The target is a molybdopterin-guanine dinucleotide biosynthesis protein B (MobB) domain-containing protein from Synergistota.

Target sequence: MKIFAVSGFKNSGKTTLCRRLLAELAELGVRTGYIKRSSDDVLEDGGTDTASVEKMGVAAALWGKDGLRFEEAELEPFTPEYIVSQYFPDAEIVILEGGKYLSLPKIWVENGEPRPADVRGVFMVYDRKGAGDGEMRFGEGDEALIAERLAATVRGKYYRSSKVYIGDRPLPMKDFIADFVRGAVLGMLASLKGGKGPKAPVRIYLDGEVKK

Starting binder sequence: GWKKLKVDANIDGEDVELNIDYDDDVDDDDAGRTATVSTDDYTVTIYLDLFDEPDFVEIYDKNGKLLYPVLLFPD

The two are predicted to dock like this:
């Protein structure tokens, strides 16, 4: 799994590039996720049923006719690791809009203002007015090429058949260890009713502490 | 613990191969985890991914000028 930031100044066109990249990645068959980092408050200010529950430190879901909205108050600062482990465990690429000072590889979206010198990890520049000179510079219409380069980072090297998280941190596992964990879990489940040959992802929750 | 990383980069039209020893037991900051290693000709900053493995590197010259970011494939 890889996380790529699409960073730039406000109103530089980051959201438009993100949507185009997600569409191109979908055409390539890449499983994706999307995170927007905002400097604004994003939770309801109060007076709603979900906002009152969230003020109690309880995560809340609003299940409507057209979808699901999940809200979680930040008691401790969220990290990309937390968000990915909780909400995007099967994604291959996550596009993070914003986060220019995060330690992530970044596509910088030009808007005519100079990029701050302390922004690090920029490996591509996107400029809607034209690609200009340089190997790492792209313009409007290059989104399929950009998506192909991103997809190459997750294709043809590894298939992780299992993932284990301890809290919000993935447990480091080589591919043969991930295969072993998968085989052991599926082997144990095979003797249970409904546990033979699952055709959907298997989810297991283990508490860190077991009360006796 | 000490790890090895091989970095292949094209800098100013020349292929450069760096073999780097780094310690992956690095301090965590608000934005992530990095390891910095100096060679005779370059300073390399290694950015660790979600699995604490090298994700990409930035290569600097002796004067601190950024020469090339190298995007590494997953292990």
């Amino acid at each position: 799994m890889k996380i790529f930031a699409v960073s730039g100044f406000k109103n530089s066109g980051k959201t438009t590039l993100c949507r185009r990249l997600l569409a191109e990645l979908a055409e390539l068959g890449v499983r994706t996720g999307y995170i927007k980092r905002s400097s604004d408050d994003v939770l309801e200010d109060g007076g709603t049923d979900t906002a009152s529950v969230e003020k109690m430190g309880v995560a809340a879901a609003l299940w409507g006719k057209d979808g699901l909205r999940f809200e979680e108050a930040e008691l401790e600062p969220f990290t990309p690791e937390y968000i990915v482990s909780q909400y995007f465990p099967d994604a291959e690429i996550v596009i993070l809009e914003g986060g220019k000072y995060l330690s992530l590889p970044k596509i910088w979206v030009e808007n005519g203002e100079p990029r701050p010198a302390d922004v690090r990890g920029v490996f591509m520049v996107y400029d809607r007015k034209g690609a200009g000179d340089g190997e790492m510079r792209f313009g409007e219409g290059d989104e399929a090429l950009i998506a192909e380069r991103l997809a190459a980072t997750v294709r043809g090297k590894y298939y992780r058949s299992s993932k284990v998280y301890i809290g919000d941190r993935p447990l480091p596992m080589k591919d043969f260890i991930a295969d072993f964990v998968r085989g052991a879990v599926l082997g144990m489940l095979a003797s249970l009713k409904g546990g033979k040959g699952p055709k959907a992802p298997v989810r297991i929750y283990l508490d860190g502490e077991v009360k006796k | 613990g000490w790890k090895k990383l091989k970095v292949d980069a094209n800098i100013d039209g020349e292929d450069v191969e760096l073999n780097i020893d780094y310690d992956d037991d690095v301090d965590d900051d608000d934005a992530g985890r990095t390891a910095t290693v100096s060679t005779d000709d370059y300073t390399v900053t290694i950015y660790l991914d979600l699995f604490d493995e090298p994700d990409f590197v930035e290569i600097y010259d002796k004067n601190g000028k950024l020469l090339y970011p190298v995007l590494l494939f997953p292990d």

All structures and binding changes here are computed predictions, not measurements.

## Step 1: F51D and E58F

If F51D and E58F go into the binder, is the modelled complex more or less stable?

Prediction: Less stable, so the starting design remains the incumbent. Its loop residue F51 rests against target R160 and P170, while E58, on strand 5, forms a salt bridge with target R120 and a hydrogen bond to the target's G121 backbone. Phenylalanine at 58 can make neither bond, which may explain the loss, but the variant has no reliable pose to inspect.

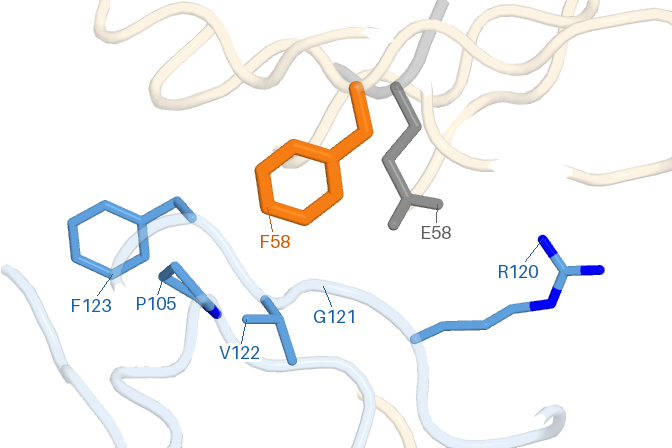
E58F beside target R120, G121 and F123, with the old side chain gray, the new one orange and target residues blue. Only one of the repeated predictions is pictured each time, with dashes for its possible hydrogen bonds; only those that persist from model to model count as bonds in the text.

## Step 2: P69W and L72Y

Is the P69W and L72Y variant expected to bind more tightly or more loosely than the incumbent?

Prediction: Far more loosely. Binder P69, on strand 6, lies against target F123 and M136, and loop residue L72 grazes target K2. Two bulky rings may not fit here, though the variant's placement is too uncertain to tell.

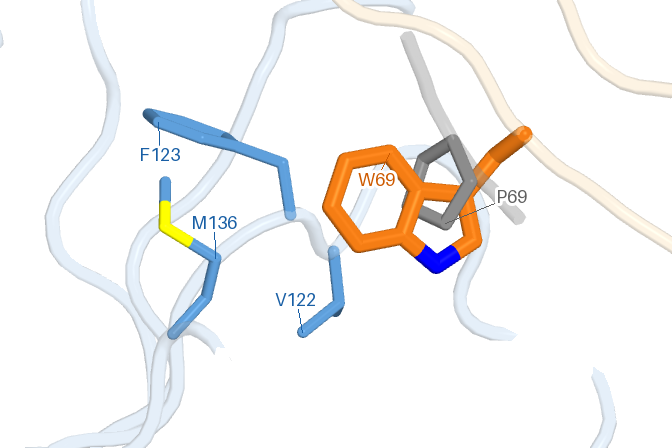
P69W near target V122, F123 and M136.

## Step 3: R33L and Y68H

Do R33L and Y68H improve predicted affinity?

Prediction: No, affinity is steady, and neither is kept. On binder strand 3, leucine removes a positive charge near target R169 but makes little contact itself. On strand 6, histidine gives up a faint touch on target M136. Binder D49 gains bonds to target K157 and Y158, without net benefit.

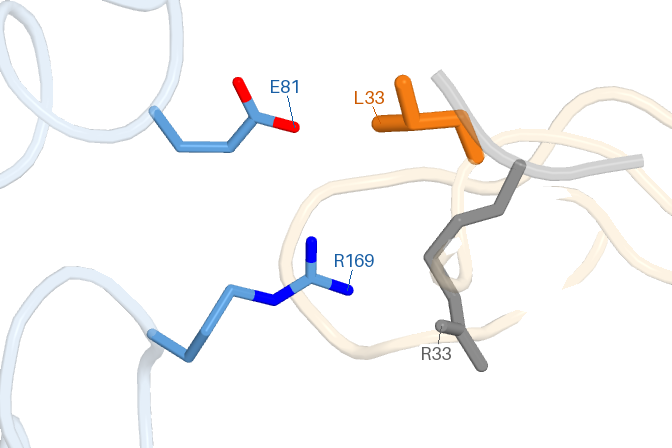
R33L near target E81 and R169.

## Step 4: L50I and D55S

Which label fits the computed effect of L50I with D55S: beneficial, detrimental or neutral?

Prediction: Beneficial, and this becomes the incumbent. In the binder's loop, I50 keeps target E81 and V84 and exchanges I3 for M1 and P170. On strand 5, S55 still touches target K2 but loses the salt bridge. Binder Y47, F51 and F56 gain packing, suggesting that the pair lets the whole face settle more snugly.

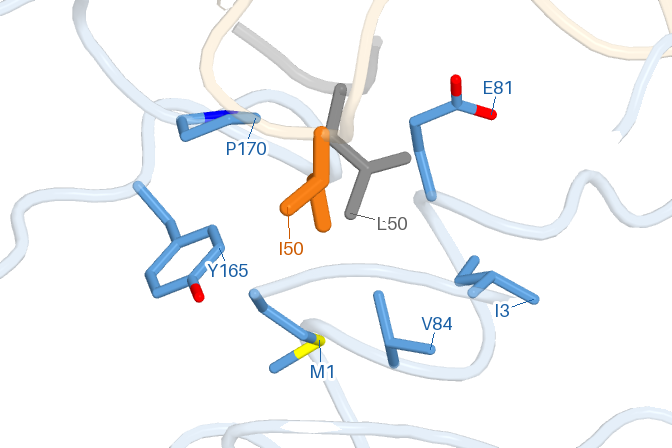
L50I among target M1, I3, E81, V84 and P170.

## Step 5: A31G and S55K

With A31G and S55K, does the modelled complex gain or lose stability?

Prediction: It loses a great deal, and no dependable pose emerges. Binder loop residue A31 touches target L102 and shares a backbone hydrogen bond with target S103. Glycine may loosen that loop, while lysine at 55 may repel target K2.

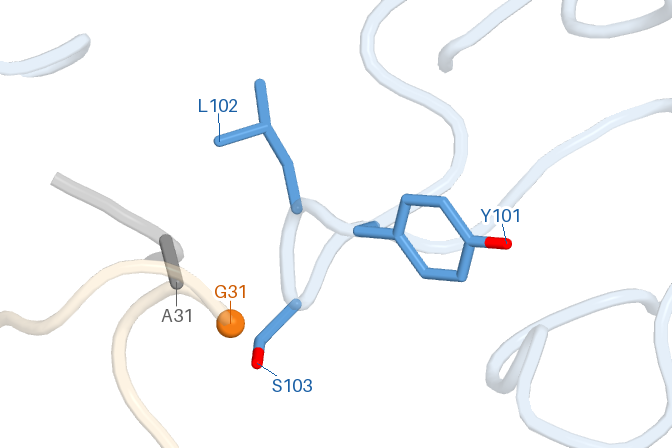
A31G, overlaid on the earlier design's pose, near target Y101, L102 and S103.

## Step 6: R33M and D49E

Should R33M with D49E tighten or loosen predicted binding?

Prediction: Binding loosens. Methionine removes the binder's like charge near target R169, but the longer glutamate may upset the salt bridge between loop residue D49 and target K2. The variant cannot be placed with confidence, so the cause stays open.

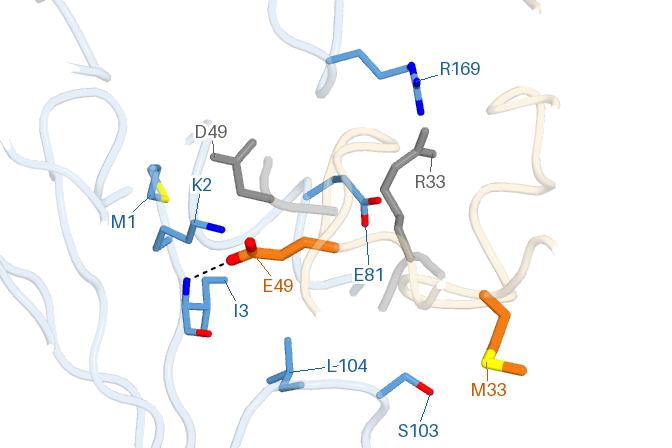
D49E and R33M near target K2, E81 and R169.

## Step 7: Y47L

Does Y47L raise the computed affinity?

Prediction: No, affinity drops. On binder strand 4, Y47 lies across target S103, L104 and G121 and hydrogen-bonds to the G121 backbone. The new pose is uncertain, but leucine has no hydroxyl, so this target loop may need a polar partner.

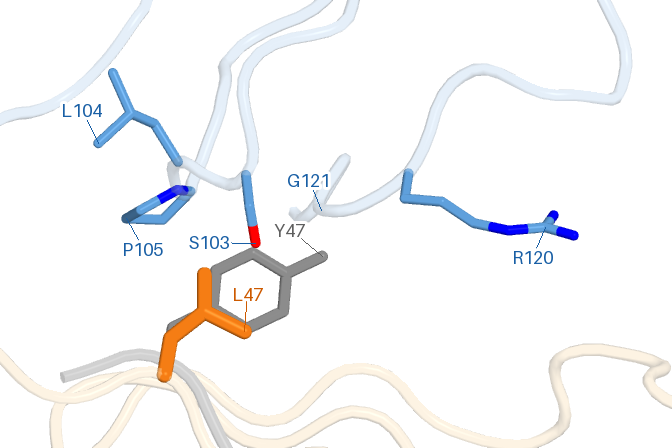
Y47L beside target S103, L104 and G121.

## Step 8: S55N and F56Y

Is S55N with F56Y expected to be beneficial, detrimental or neutral?

Prediction: Detrimental. On binder strand 5, residue 55 moves from target K2 to P105, and residue 56 exchanges target F123 for L104. Binder Y47 also loses its hydrogen bond. The added hydroxyl may suit the nonpolar patch at target F123 poorly, though asparagine could share the blame.

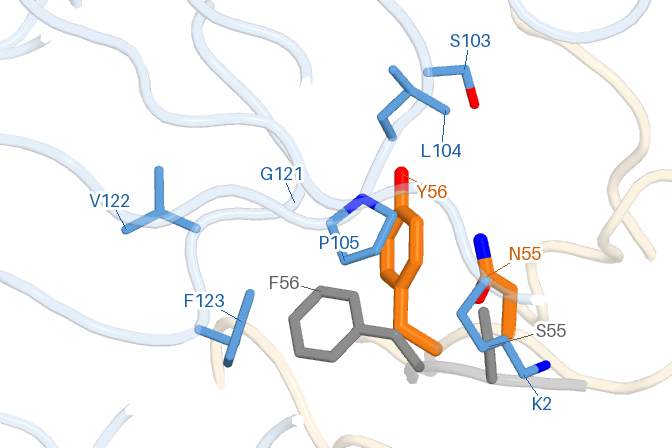
F56Y and S55N near target K2, L104, P105 and F123.

## Step 9: L72V

If L72V goes in, is the modelled complex more or less stable?

Prediction: About equally stable, so the incumbent stays. Leucine and valine both merely brush target T153, suggesting that this binder loop position contributes little.

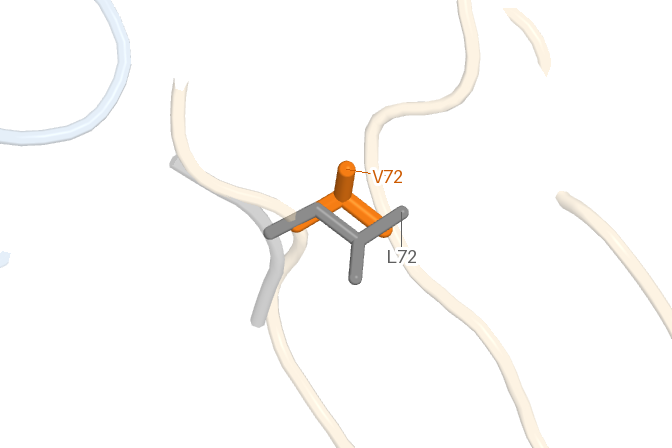
L72V, with no target residue close enough to draw.

## Step 10: A31P

Is the A31P variant expected to hold the target more tightly or more loosely?

Prediction: Neither, and alanine stays. Proline lacks a backbone NH and only skims target P80, E81 and L102. The hydrogen bond to target S103 disappears, as does binder E53's salt bridge with target R160, so neither seems essential.

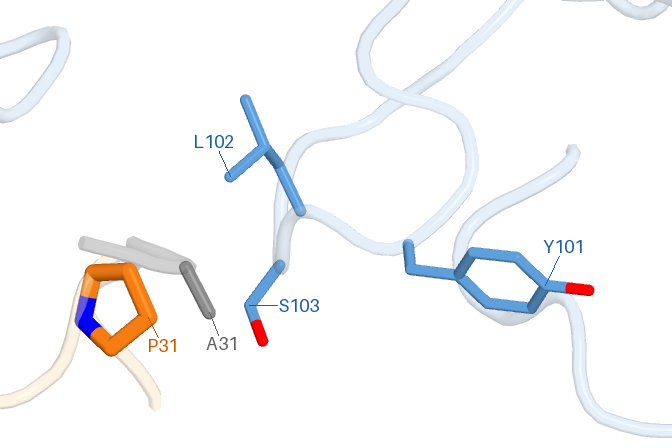
A31P near target Y101, L102 and S103.

## Step 11: I50L and D52W

Does predicted affinity improve with I50L and D52W?

Prediction: No, it falls. In the binder's loop, L50 loses target P170, while W52 spreads over target R169, P170 and P172, where aspartate hardly reaches P172. Binder R33 gains a salt bridge and E53 loses one. Tryptophan may crowd its neighbors, but the two replacements cannot be separated.

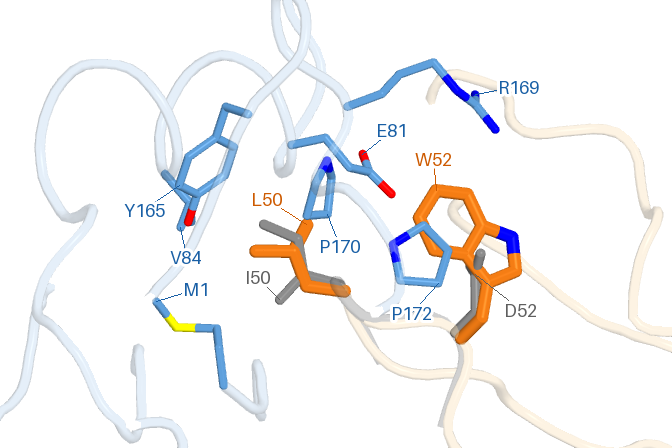
I50L and D52W near target M1, V84, R169, P170 and P172.

## Step 12: I50V and Y60R

Is the computed effect of I50V with Y60R beneficial, detrimental or neutral?

Prediction: Neutral, and neither is kept. Binder V50, branched like isoleucine, holds target M1, V84 and P170 and adds a backbone hydrogen bond to M1. On strand 5, R60 still leans on target R120, although a like charge takes the place of a hydrogen bond.

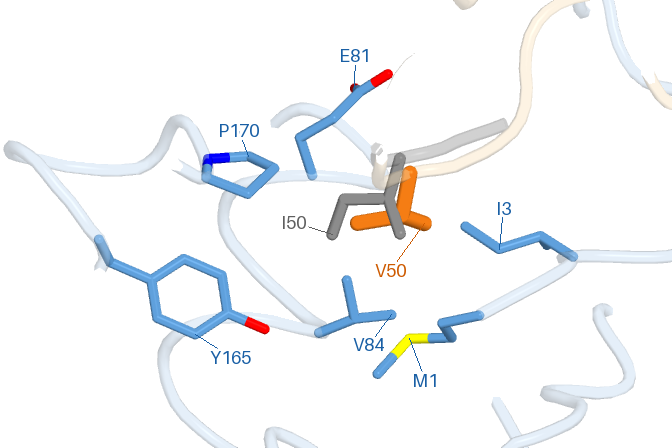
I50V among target M1, I3, V84 and P170.

## Step 13: Y60F

Does Y60F leave the modelled complex more or less stable?

Prediction: About equally stable, and tyrosine stays. The binder's ring still rests on target R120 without the hydroxyl, so the lost hydrogen bond probably adds little.

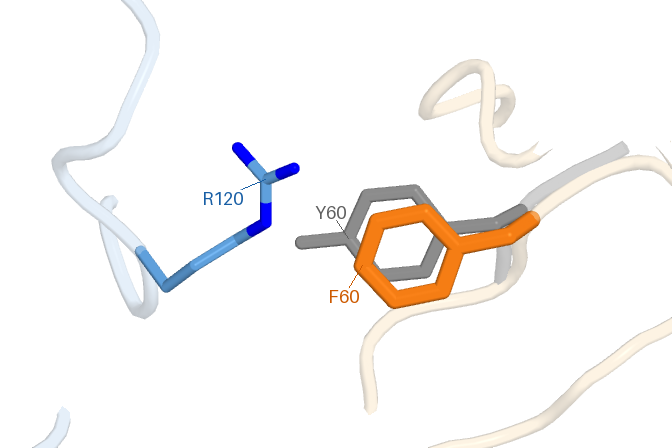
Y60F beside target R120.

## Step 14: Y47T and F51E

Is predicted binding tighter or looser with Y47T and F51E?

Prediction: About the same, so the incumbent stands. The binder shifts, with T47 hydrogen-bonding to target R120. Binder E51 keeps target P170 but loses M1, R160 and K163. New backbone hydrogen bonds from binder A31 and G32 to target R120 and S103 may offset the lost aromatic packing.

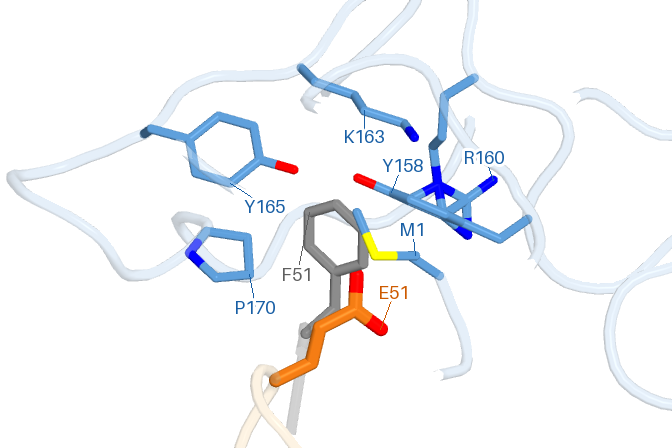
F51E near target M1, R160, K163 and P170.

## Step 15: L71Q

Is L71Q expected to improve affinity?

Prediction: No, affinity drops sharply. On binder strand 6, L71 nestles against target F4, F123 and T153. The variant finds no convincing pose, probably because a polar amide is costly to bury in this largely hydrophobic patch.

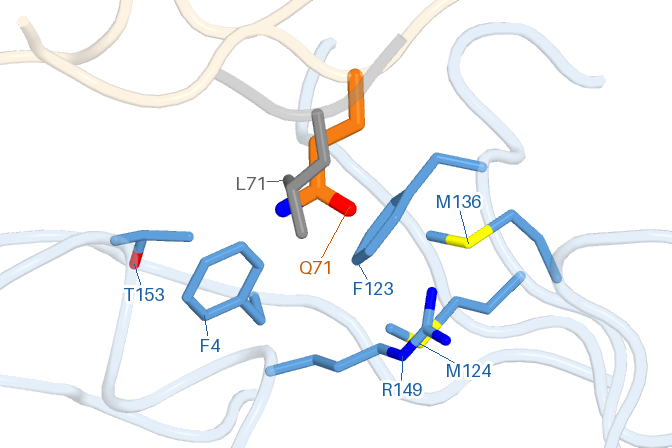
L71Q among target F4, F123 and T153.

## Step 16: F51W and P69S

Which predicted label suits F51W with P69S: beneficial, detrimental or neutral?

Prediction: Strongly beneficial, and both carry forward. Binder W51 covers target M1, K163 and P170, while its neighbor I50 gains a backbone hydrogen bond with target M1 and packing on I3. Binder residue 69 only grazes target V122 either way. The larger ring may seat the loop better, though serine's share is not isolated.

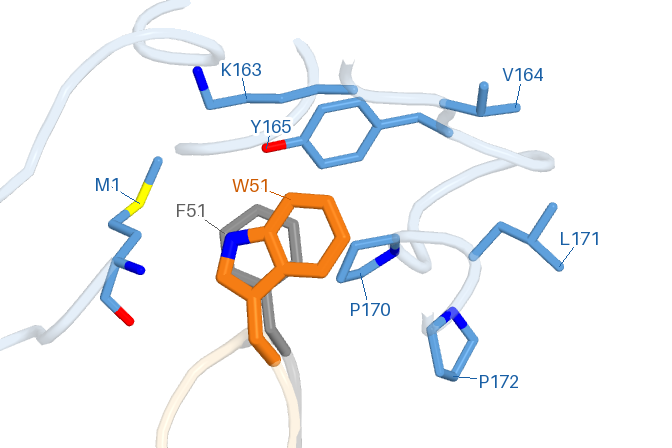
F51W near target M1, K163, Y165 and P170.

## Step 17: I50E and D52M

If I50E and D52M go in, is the modelled complex more or less stable?

Prediction: About equally stable, and neither is kept. Binder E50 gives up target I3, E81 and V84 but gains a salt bridge with K163 and a hydrogen bond to Y165. Binder M52 forfeits the salt bridge with target R169. Gains and losses plausibly cancel.

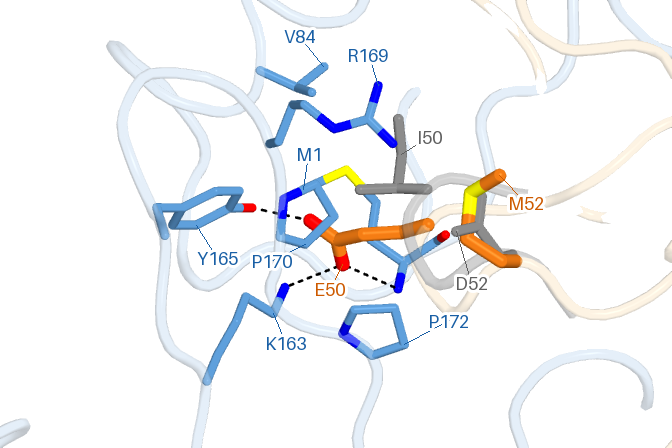
I50E and D52M near target M1, K163, Y165 and R169.

## Step 18: D52K

Is the D52K variant expected to bind more tightly or more loosely?

Prediction: More tightly, making it the incumbent. This binder loop position trades its salt bridge with target R169 for packing on P172. Binder R33 stops leaning on target R169 and pairs with E81, a better charge match that may explain the gain.

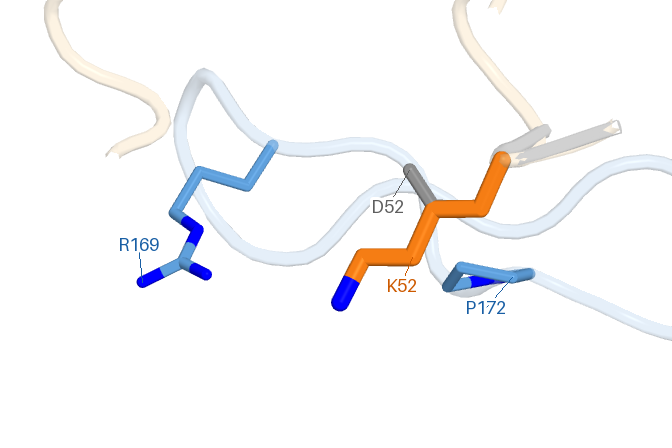
D52K near target R169 and P172.

## What the predictions favor

The best design carries L50I, F51W, D52K, D55S and P69S. It has a confidently modelled interface and is predicted to bind far better than the start.

Final sequence: GWKKLKVDANIDGEDVELNIDYDDDVDDDDAGRTATVSTDDYTVTIYLDIWKEPSFVEIYDKNGKLLYSVLLFPD

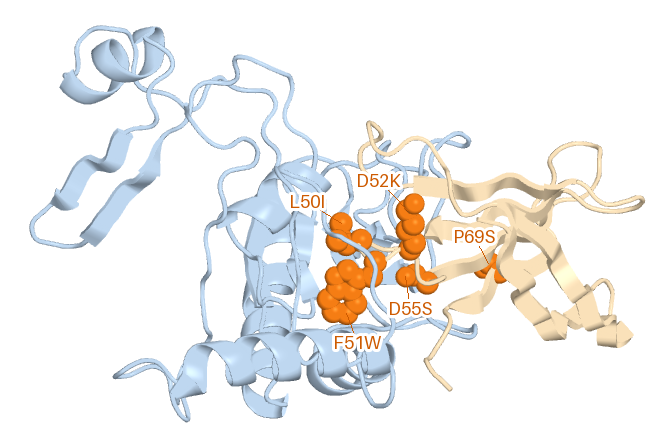
The final complex, with the target pale blue, the binder pale orange and side chains that differ from the start as orange spheres.

The predictions favor a binder loop fitted around target M1, K163 and P170, with isoleucine at 50, tryptophan at 51 and lysine at 52. Only the lysine's benefit is isolated, and position 50 also tolerates valine or glutamate in paired replacements.

They also favor hydrophobic binder residues, L71 and probably F56, against target F123, and hydrogen-bonding side chains at 47 and 58 facing the target's R120 and G121. Salt bridges from binder R33, D49 and E53 to target E81, K2 and R160, respectively, complete the interface. Binder positions 60 and 72 accept conservative changes.

The clearest things to avoid are a polar side chain at binder position 71 and the loss of hydrogen bonding at 47. Paired replacements also caution against bulky rings at 69 and 72, glycine at 31 with lysine at 55, and asparagine at 55 with tyrosine at 56.